# Mutations in a minibinder against an acetyltransferase

Target acetyltransferase: MEMKEFIAFCKEGYPIAGEDKELHGLLTQCSQEAMKITAELNGSYHEPEQVRELFCQLTGTEIDSSFLCFPPFYTDFGKNITIGKNVFLNTGCSFQDRGGIVIGDGTQIGMNVTMATLNHGFDQATRNTTYPFPIIIGKNVWIGSNATIAPGVTIGDNAVIGAGAVVTKDIPENAVAVGVPAKVIKYVQE

Starting binder: SAEKRALALELARELAPQIRREGGNEFFAKIMARFKDDDGNIDQELYIAFKEDLHEEIERRRQ

The two are predicted to dock like this:
């Protein structure tokens, strides 16, 4: 399987069995390539436009000129991130994005936010298999610093995630959710 | 459980014809509601079984 076919396979959201040495070899190569790009991004100062260009290289997509990220940024894949217009990522964000991450327009993400899109199997027989569960972040979301977003979570438009929250469940649009695990405590006005 | 495996196969057969390569993440996020309880928790056992059955069903249909 060629690398571009492997990336398409991952974007379709299939599990990778622990014993599949070919797929794990390709995954390792993809992760090494992503780390070369993030080493450049994180290893010296870049002007905002150069940061965006490195993100285009990392994701393999065109990213709107309004995108802003304060390095460092970390990923082990990179090719399954979709970024809307007017998105801001603060320092230290880490995305495990093989399972898919979509960030809607106008969303602002705080420092050191972690998103994980992969679970392992629960039983010993499947523990080495990875199962992708996409994360969808809506439009105009505000995610507080040090939040963790679990695999398969959808956060609705205009939601606010409190600093340090661990989001394990979907968050409705307009909701403010805080804590570990995150709970909805109120709704914002339109 | 046997019930979850049967439901997973049923869902895989239902949804396999609907898959679009473009926007795959948004498609799976949309159907994720089929795998969440009333509190929004993912039934991971059901979803994992579904993804395995879906892969097999898609491969079967390509032949």
């Amino acid at each position: 399987m060629e690398m571009k076919e492997f990336i398409a396979f991952c974007k379709e959201g299939y599990p990778i069995a622990g014993e599949d040495k070919e797929l794990h070899g390709l995954l390792t190569q993809c992760s090494q390539e992503a780390m070369k790009i993030t080493a450049e991004l994180n290893g010296s100062y870049h002007e905002p436009e150069q940061v965006r260009e490195l993100f285009c290289q990392l994701t393999g997509t065109e990213i709107d000129s309004s995108f802003l990220c304060f390095p460092p940024f970390y990923t082990d894949f990179g090719k399954n991130i979709t970024i809307g217009k007017n998105v801001f990522l603060n320092t230290g964000c880490s995305f495990q994005d093989r399972g898919g991450i979509v960030i809607g327009d106008g969303t602002q993400i705080g420092m050191n936010v972690t998103m994980a899109t992969l679970n392992h199997g629960f039983d010993q027989a499947t523990r080495n298999t990875t199962y992708p569960f996409p994360i969808i972040i809506g439009k105009n979301v505000w995610i507080g610093s040090n939040a963790t977003i679990a695999p398969g979570v959808t956060i609705g438009d205009n939601a606010v995630i409190g600093a340090g929250a661990v989001v394990t469940k979907d968050i409705p649009e307009n909701a403010v959710a805080v804590g570990v695990p995150a709970k909805v405590i109120k709704y914002v006005q339109e | 459980s046997a019930e979850k495996r049967a439901l997973a196969l049923e869902l895989a057969r239902e949804l396999a014809p609907q898959i679009r390569r473009e926007g795959g993440n948004e498609f799976f996020a949309k159907i994720m509601a089929r795998f969440k309880d009333d509190d929004g928790n993912i039934d991971q056992e059901l979803y994992i079984a579904f993804k395995e059955d879906l892969h097999e069903e898609i491969e079967r249909r390509r032949q």

All structures and outcomes here were predicted by a model, not measured in an experiment.

## I to V at position 48

Mutating the binder from I to V at position 48 left the complex's predicted stability about unchanged. Both side chains rested against target Y131 from helix 3, suggesting that this contact did not need isoleucine's extra carbon. The starting design remained the baseline.

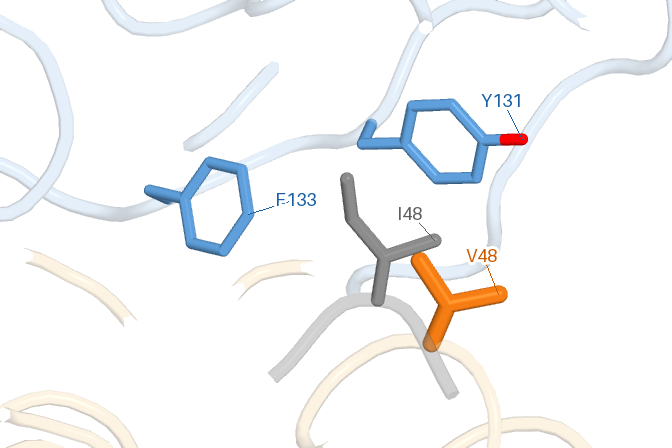
I to V at position 48, with the old side chain gray, the new one orange, and target Y131 and F133 blue. Only one of the repeated predictions is pictured each time, with dashes for its possible hydrogen bonds; the text goes by what most predictions agree on, which may be fewer bonds.

## K to Q at position 36

The model placed K to Q at position 36 below the baseline. This loop lysine had formed a salt bridge with target D170 and a hydrogen bond to the backbone of target G152. The candidate could not be placed reliably, perhaps because neutral glutamine cannot supply that charge pair.

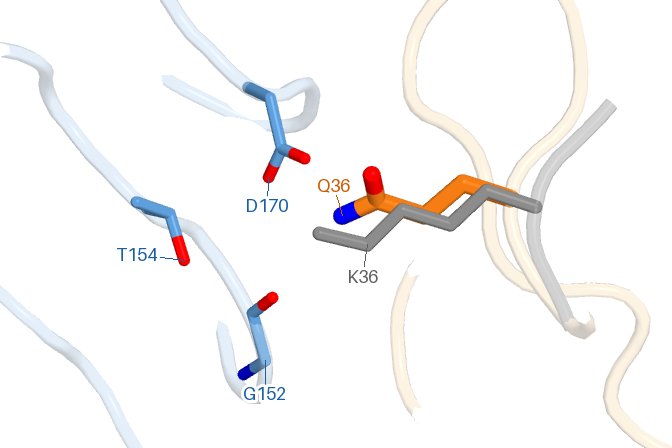
K to Q at position 36, overlaid on the earlier pose, near target G152, T154 and D170.

## F to W at position 28

F to W at position 28 was predicted to be unfavorable for binding. Phenylalanine had lain against target E12 from helix 2, whereas tryptophan gave no dependable pose. The larger ring may have been hard to accommodate.

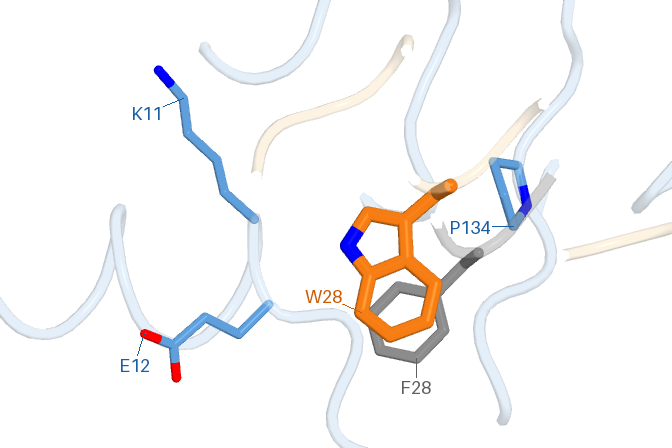
F to W at position 28, beside target K11, E12 and P134.

## K to L at position 51, E to D at 52, I to K at 58

The binder bearing K to L at position 51, E to D at 52 and I to K at 58 far outperformed the baseline in the prediction, and replaced it.

All three sat in helix 3. Binder K51 had hydrogen-bonded to the backbone of target G13; leucine instead lay against target Y131 and P132, rings that suit a nonpolar partner. Binder E52 had held no steady contact, while the shorter aspartate touched target Y131 and hydrogen-bonded to it. Binder I58 had only grazed target Y14, whereas lysine's long chain reached both Y14 and F9. Binder G40 also gained a backbone hydrogen bond with target D170, though binder Q44 lost its bond to target N119. No single mutation could be credited.

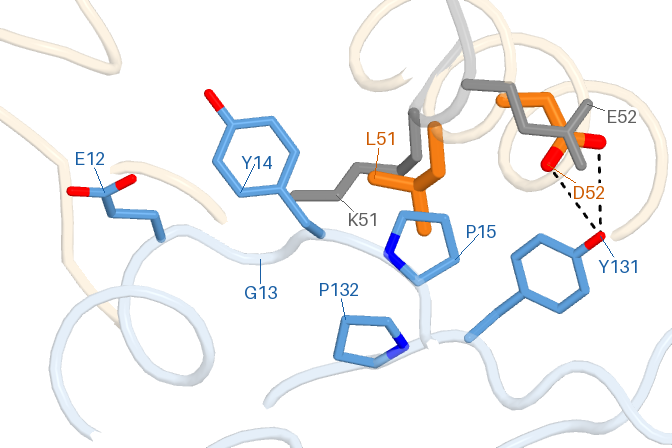
K to L at position 51 and E to D at 52, near target G13, Y14, Y131 and P132.

## F to T at position 28

Introducing F to T at position 28 left predicted binding essentially intact, and the baseline stood. Threonine touched target P134 in place of the ring's contacts with E12 and G13, so an aromatic side chain appeared dispensable here.

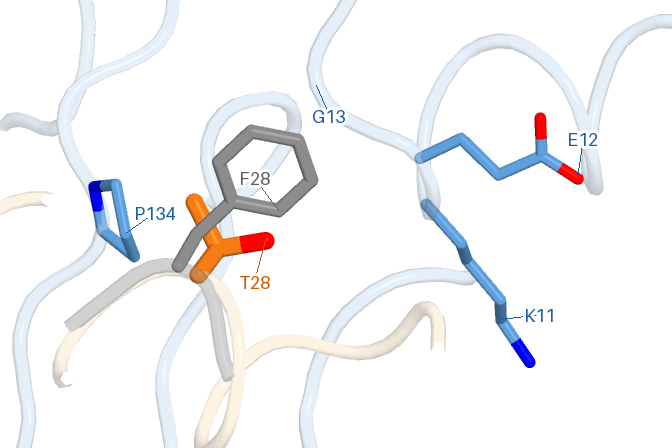
F to T at position 28, beside target E12, G13 and P134.

## N to P at position 25

Given N to P at position 25, the model expected improved binding, and this candidate became the baseline. Proline gave up asparagine's hydrogen bond to target N80 but stayed against G100 and V102. Binder G24 gained a backbone hydrogen bond with target K11, and binder I19 met target E12 and Y14. Proline often suits the start of a helix, and may have steadied the turn into helix 2.

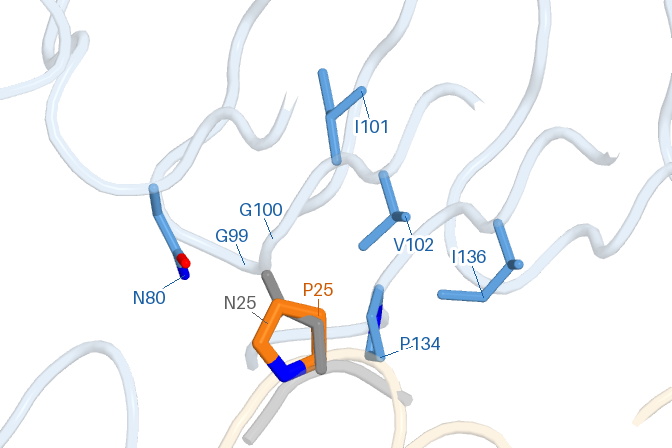
N to P at position 25, near target N80, G100 and V102.

## F to N at position 28

F to N at position 28 stabilized the modelled complex and was carried forward. Where the ring had contacted target E12, G13 and P134, asparagine hydrogen-bonded to the backbone of target K11 and E12. Although tryptophan and threonine were tested on earlier baselines, the series suggested that this exposed backbone rewarded a well-placed amide more than bulk or polarity alone.

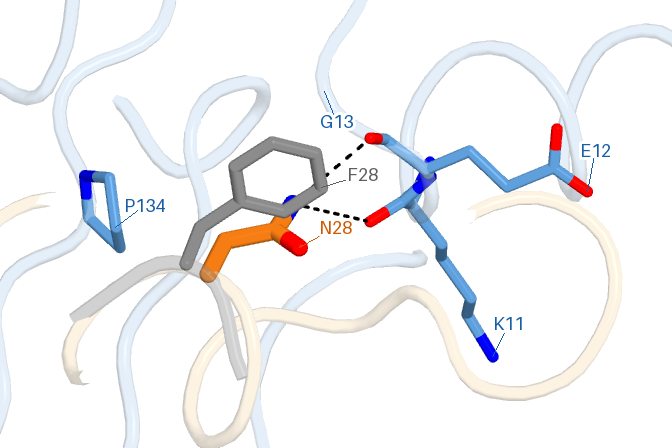
F to N at position 28, beside target K11, E12, G13 and P134.

## L to P at position 51

The prediction put L to P at position 51 far below the baseline. Leucine had covered target Y131 and P132; with proline, no convincing arrangement emerged. Unlike position 25, this site lay well within a helix, where proline probably disrupted the backbone hydrogen bonding.

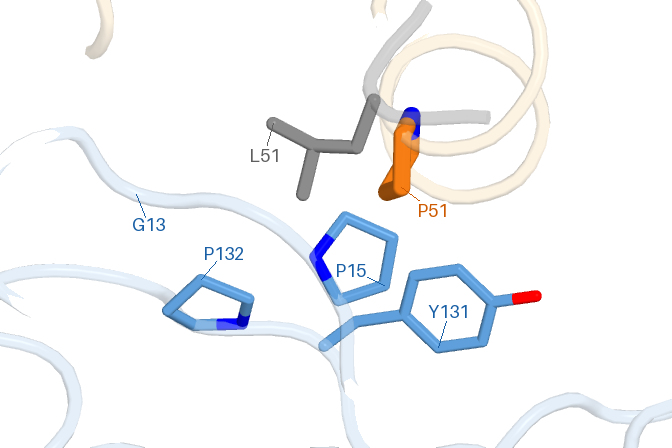
L to P at position 51, overlaid on the earlier pose, near target Y131 and P132.

## I to Q at position 48

I to Q at position 48 was roughly neutral for predicted binding and was not kept. Glutamine leaned on target Y131 and F133 as isoleucine had, again suggesting a tolerant site. Binder L51 gained contact with target P15, while binder G40 lost its bond to target D170.

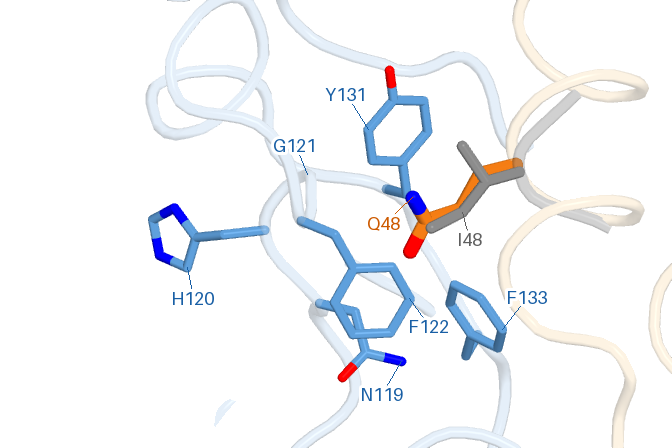
I to Q at position 48, near target F122, Y131 and F133.

## Q to N at position 44, L to I at 51, K to M at 58

The candidate carrying Q to N at position 44, L to I at 51 and K to M at 58 fell far short of the baseline in the model. The shorter asparagine kept target F122 but lost F133, isoleucine traded target P132 for P15, and methionine kept target Y14 but lost F9. Binder L54 also left target Y14. These conservative mutations may together have loosened the fit of helix 3.

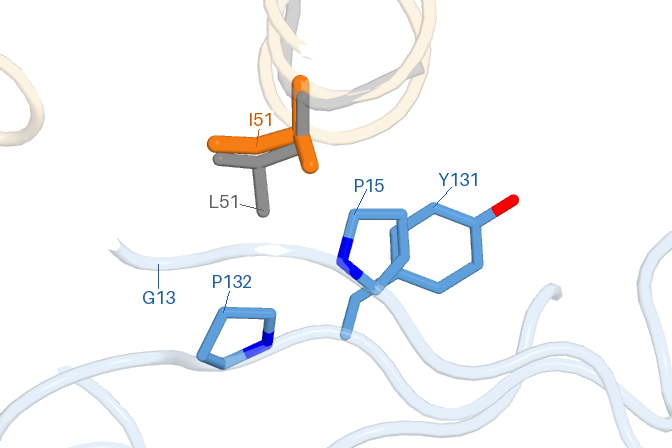
L to I at position 51, near target P15, Y131 and P132.

## P to I at position 25, M to I at 32, L to S at 51

Introducing P to I at position 25, M to I at 32 and L to S at 51 sharply lowered predicted binding. Binder I25 added a contact with target I101, but binder I32 no longer reached target G152, and serine kept target Y131 without P132. Reduced nonpolar coverage or the loss of proline's rigidity could have contributed; the effects were not separable.

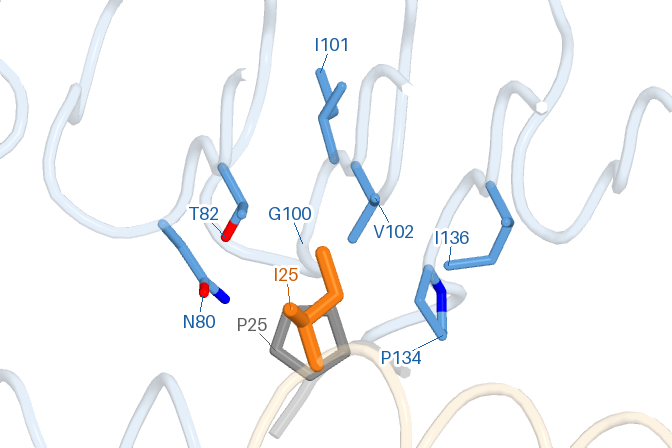
P to I at position 25, beside target G100, I101 and V102.

## P to D at position 25, Q to S at 44, D to I at 52

Given P to D at position 25, Q to S at 44 and D to I at 52, the model expected greatly diminished binding. With no reliable pose, the explanation remained tentative. Aspartate put a charge where proline had met target G100 and V102, serine offered less reach toward target F122 and F133, and isoleucine's side chain could not hydrogen-bond to target Y131.

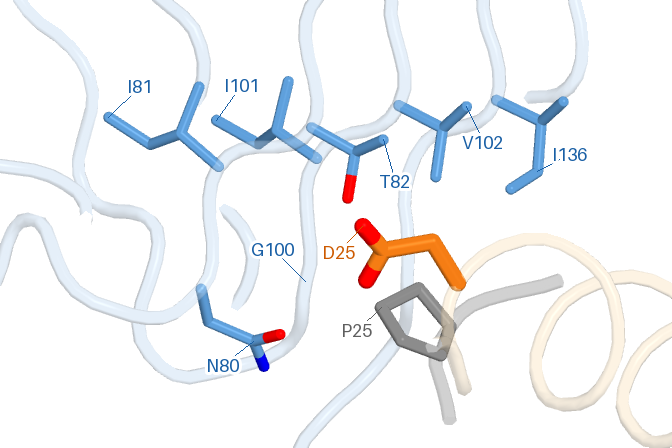
P to D at position 25, overlaid on the earlier pose, near target N80, G100 and V102.

## M to Y at position 32

M to Y at position 32 strongly destabilized the computed complex. From helix 2, methionine had touched target F133, P134 and G152; tyrosine lost P134. Binder G40, I42 and E45 also lost contacts with target D170, F133 and F122, respectively, although binder N41 gained a hydrogen bond to target K169. The P134 and D170 contacts had each been lost harmlessly before, so the rigid ring may have disturbed the fit more broadly.

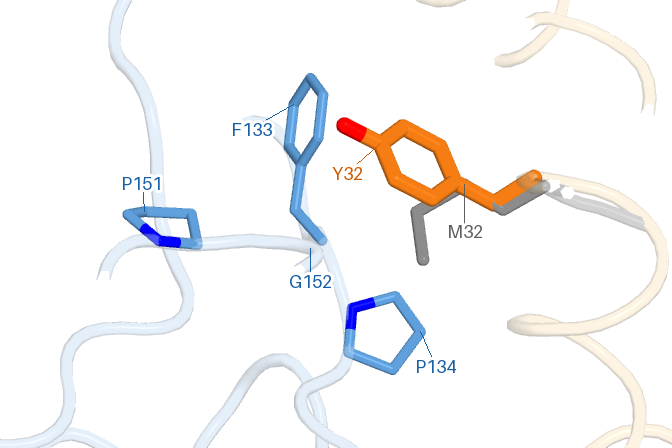
M to Y at position 32, beside target F133, P134 and G152.

## A to S at position 16, P to D at 25, I to R at 48

The model ranked A to S at position 16, P to D at 25 and I to R at 48 together far below the baseline. Binder A16, in helix 1, had made no lasting target contact, while the other sites had met target G100 and V102, and Y131 and F133. Charges on those largely nonpolar patches were plausible causes, but the candidate's placement was too uncertain to tell.

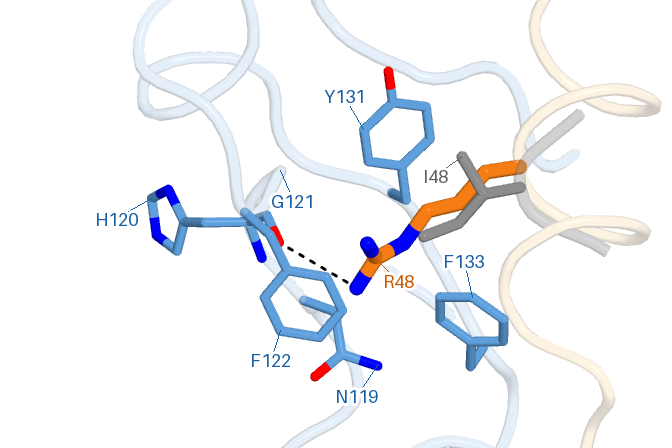
I to R at position 48, near target F122, Y131 and F133.

## I to A at position 19, Y to L at 47, K to L at 58

Combining I to A at position 19, Y to L at 47 and K to L at 58 was highly unfavorable for predicted binding. The original residues had contacted target E12, F133 and the F9/Y14 pair, respectively. Every replacement was shorter and may have lost that reach, though there was no trustworthy pose to check.

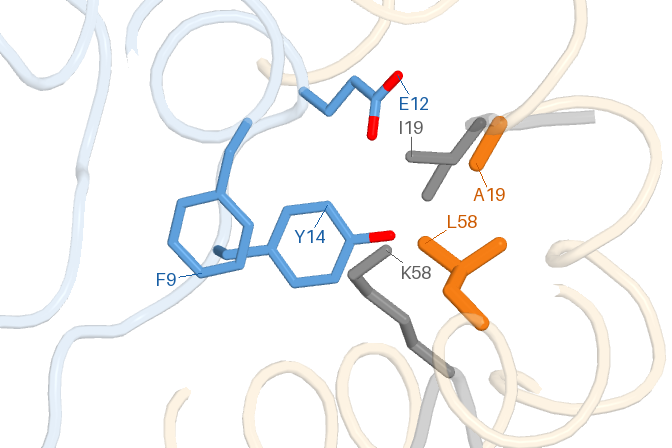
K to L at position 58 and I to A at 19, near target F9, E12 and Y14.

## R to K at position 20, E to L at 26, M to R at 32

The binder bearing R to K at position 20, E to L at 26 and M to R at 32 underperformed the baseline in the prediction. Position 20 lost a marginal contact with target E12, and leucine added target I136 alongside V102. Binder R32 hydrogen-bonded to the backbone of target P134 and G152 but left F133. Meanwhile binder K36 lost its own bond to G152, and binder G40 its bond to target D170, so the new interactions may have displaced established ones.

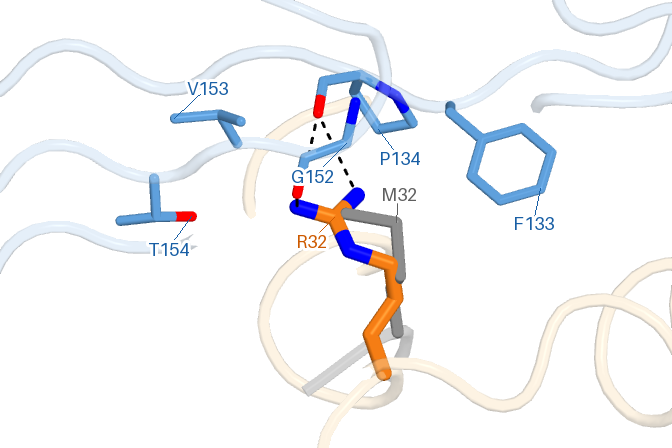
M to R at position 32, beside target F133, P134 and G152.

## The final design and what the target wanted

The best design ranked far above the start in the predictions. It carried N to P at position 25, F to N at 28, K to L at 51, E to D at 52 and I to K at 58.

Final binder: SAEKRALALELARELAPQIRREGGPEFNAKIMARFKDDDGNIDQELYIAFLDDLHEEKERRRQ

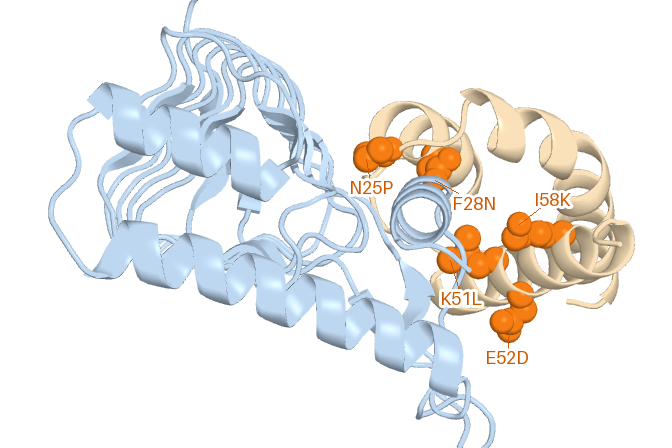
The final complex, with the target pale blue, the binder pale orange and side chains differing from the start as orange spheres.

In the binder's helix 2, the predictions favored proline at 25 against target G100 and V102, a small amide at 28 for the backbone of target K11 and E12, and flexible methionine at 32 beside target F133 and P134. In the following loop, they favored a positive charge at 36 facing target D170. In helix 3, they preferred, as a set, leucine at 51 on target Y131 and P132, aspartate at 52 bonded to Y131, and a long lysine at 58 across target F9 and Y14. Position 48 tolerated valine or glutamine.

The predictions argued against tryptophan at 28, tyrosine at 32, glutamine at 36 and proline at 51. They also disfavored charges at 25 and 48 and shorter side chains at 44 and 47, though that evidence came only from combined mutations.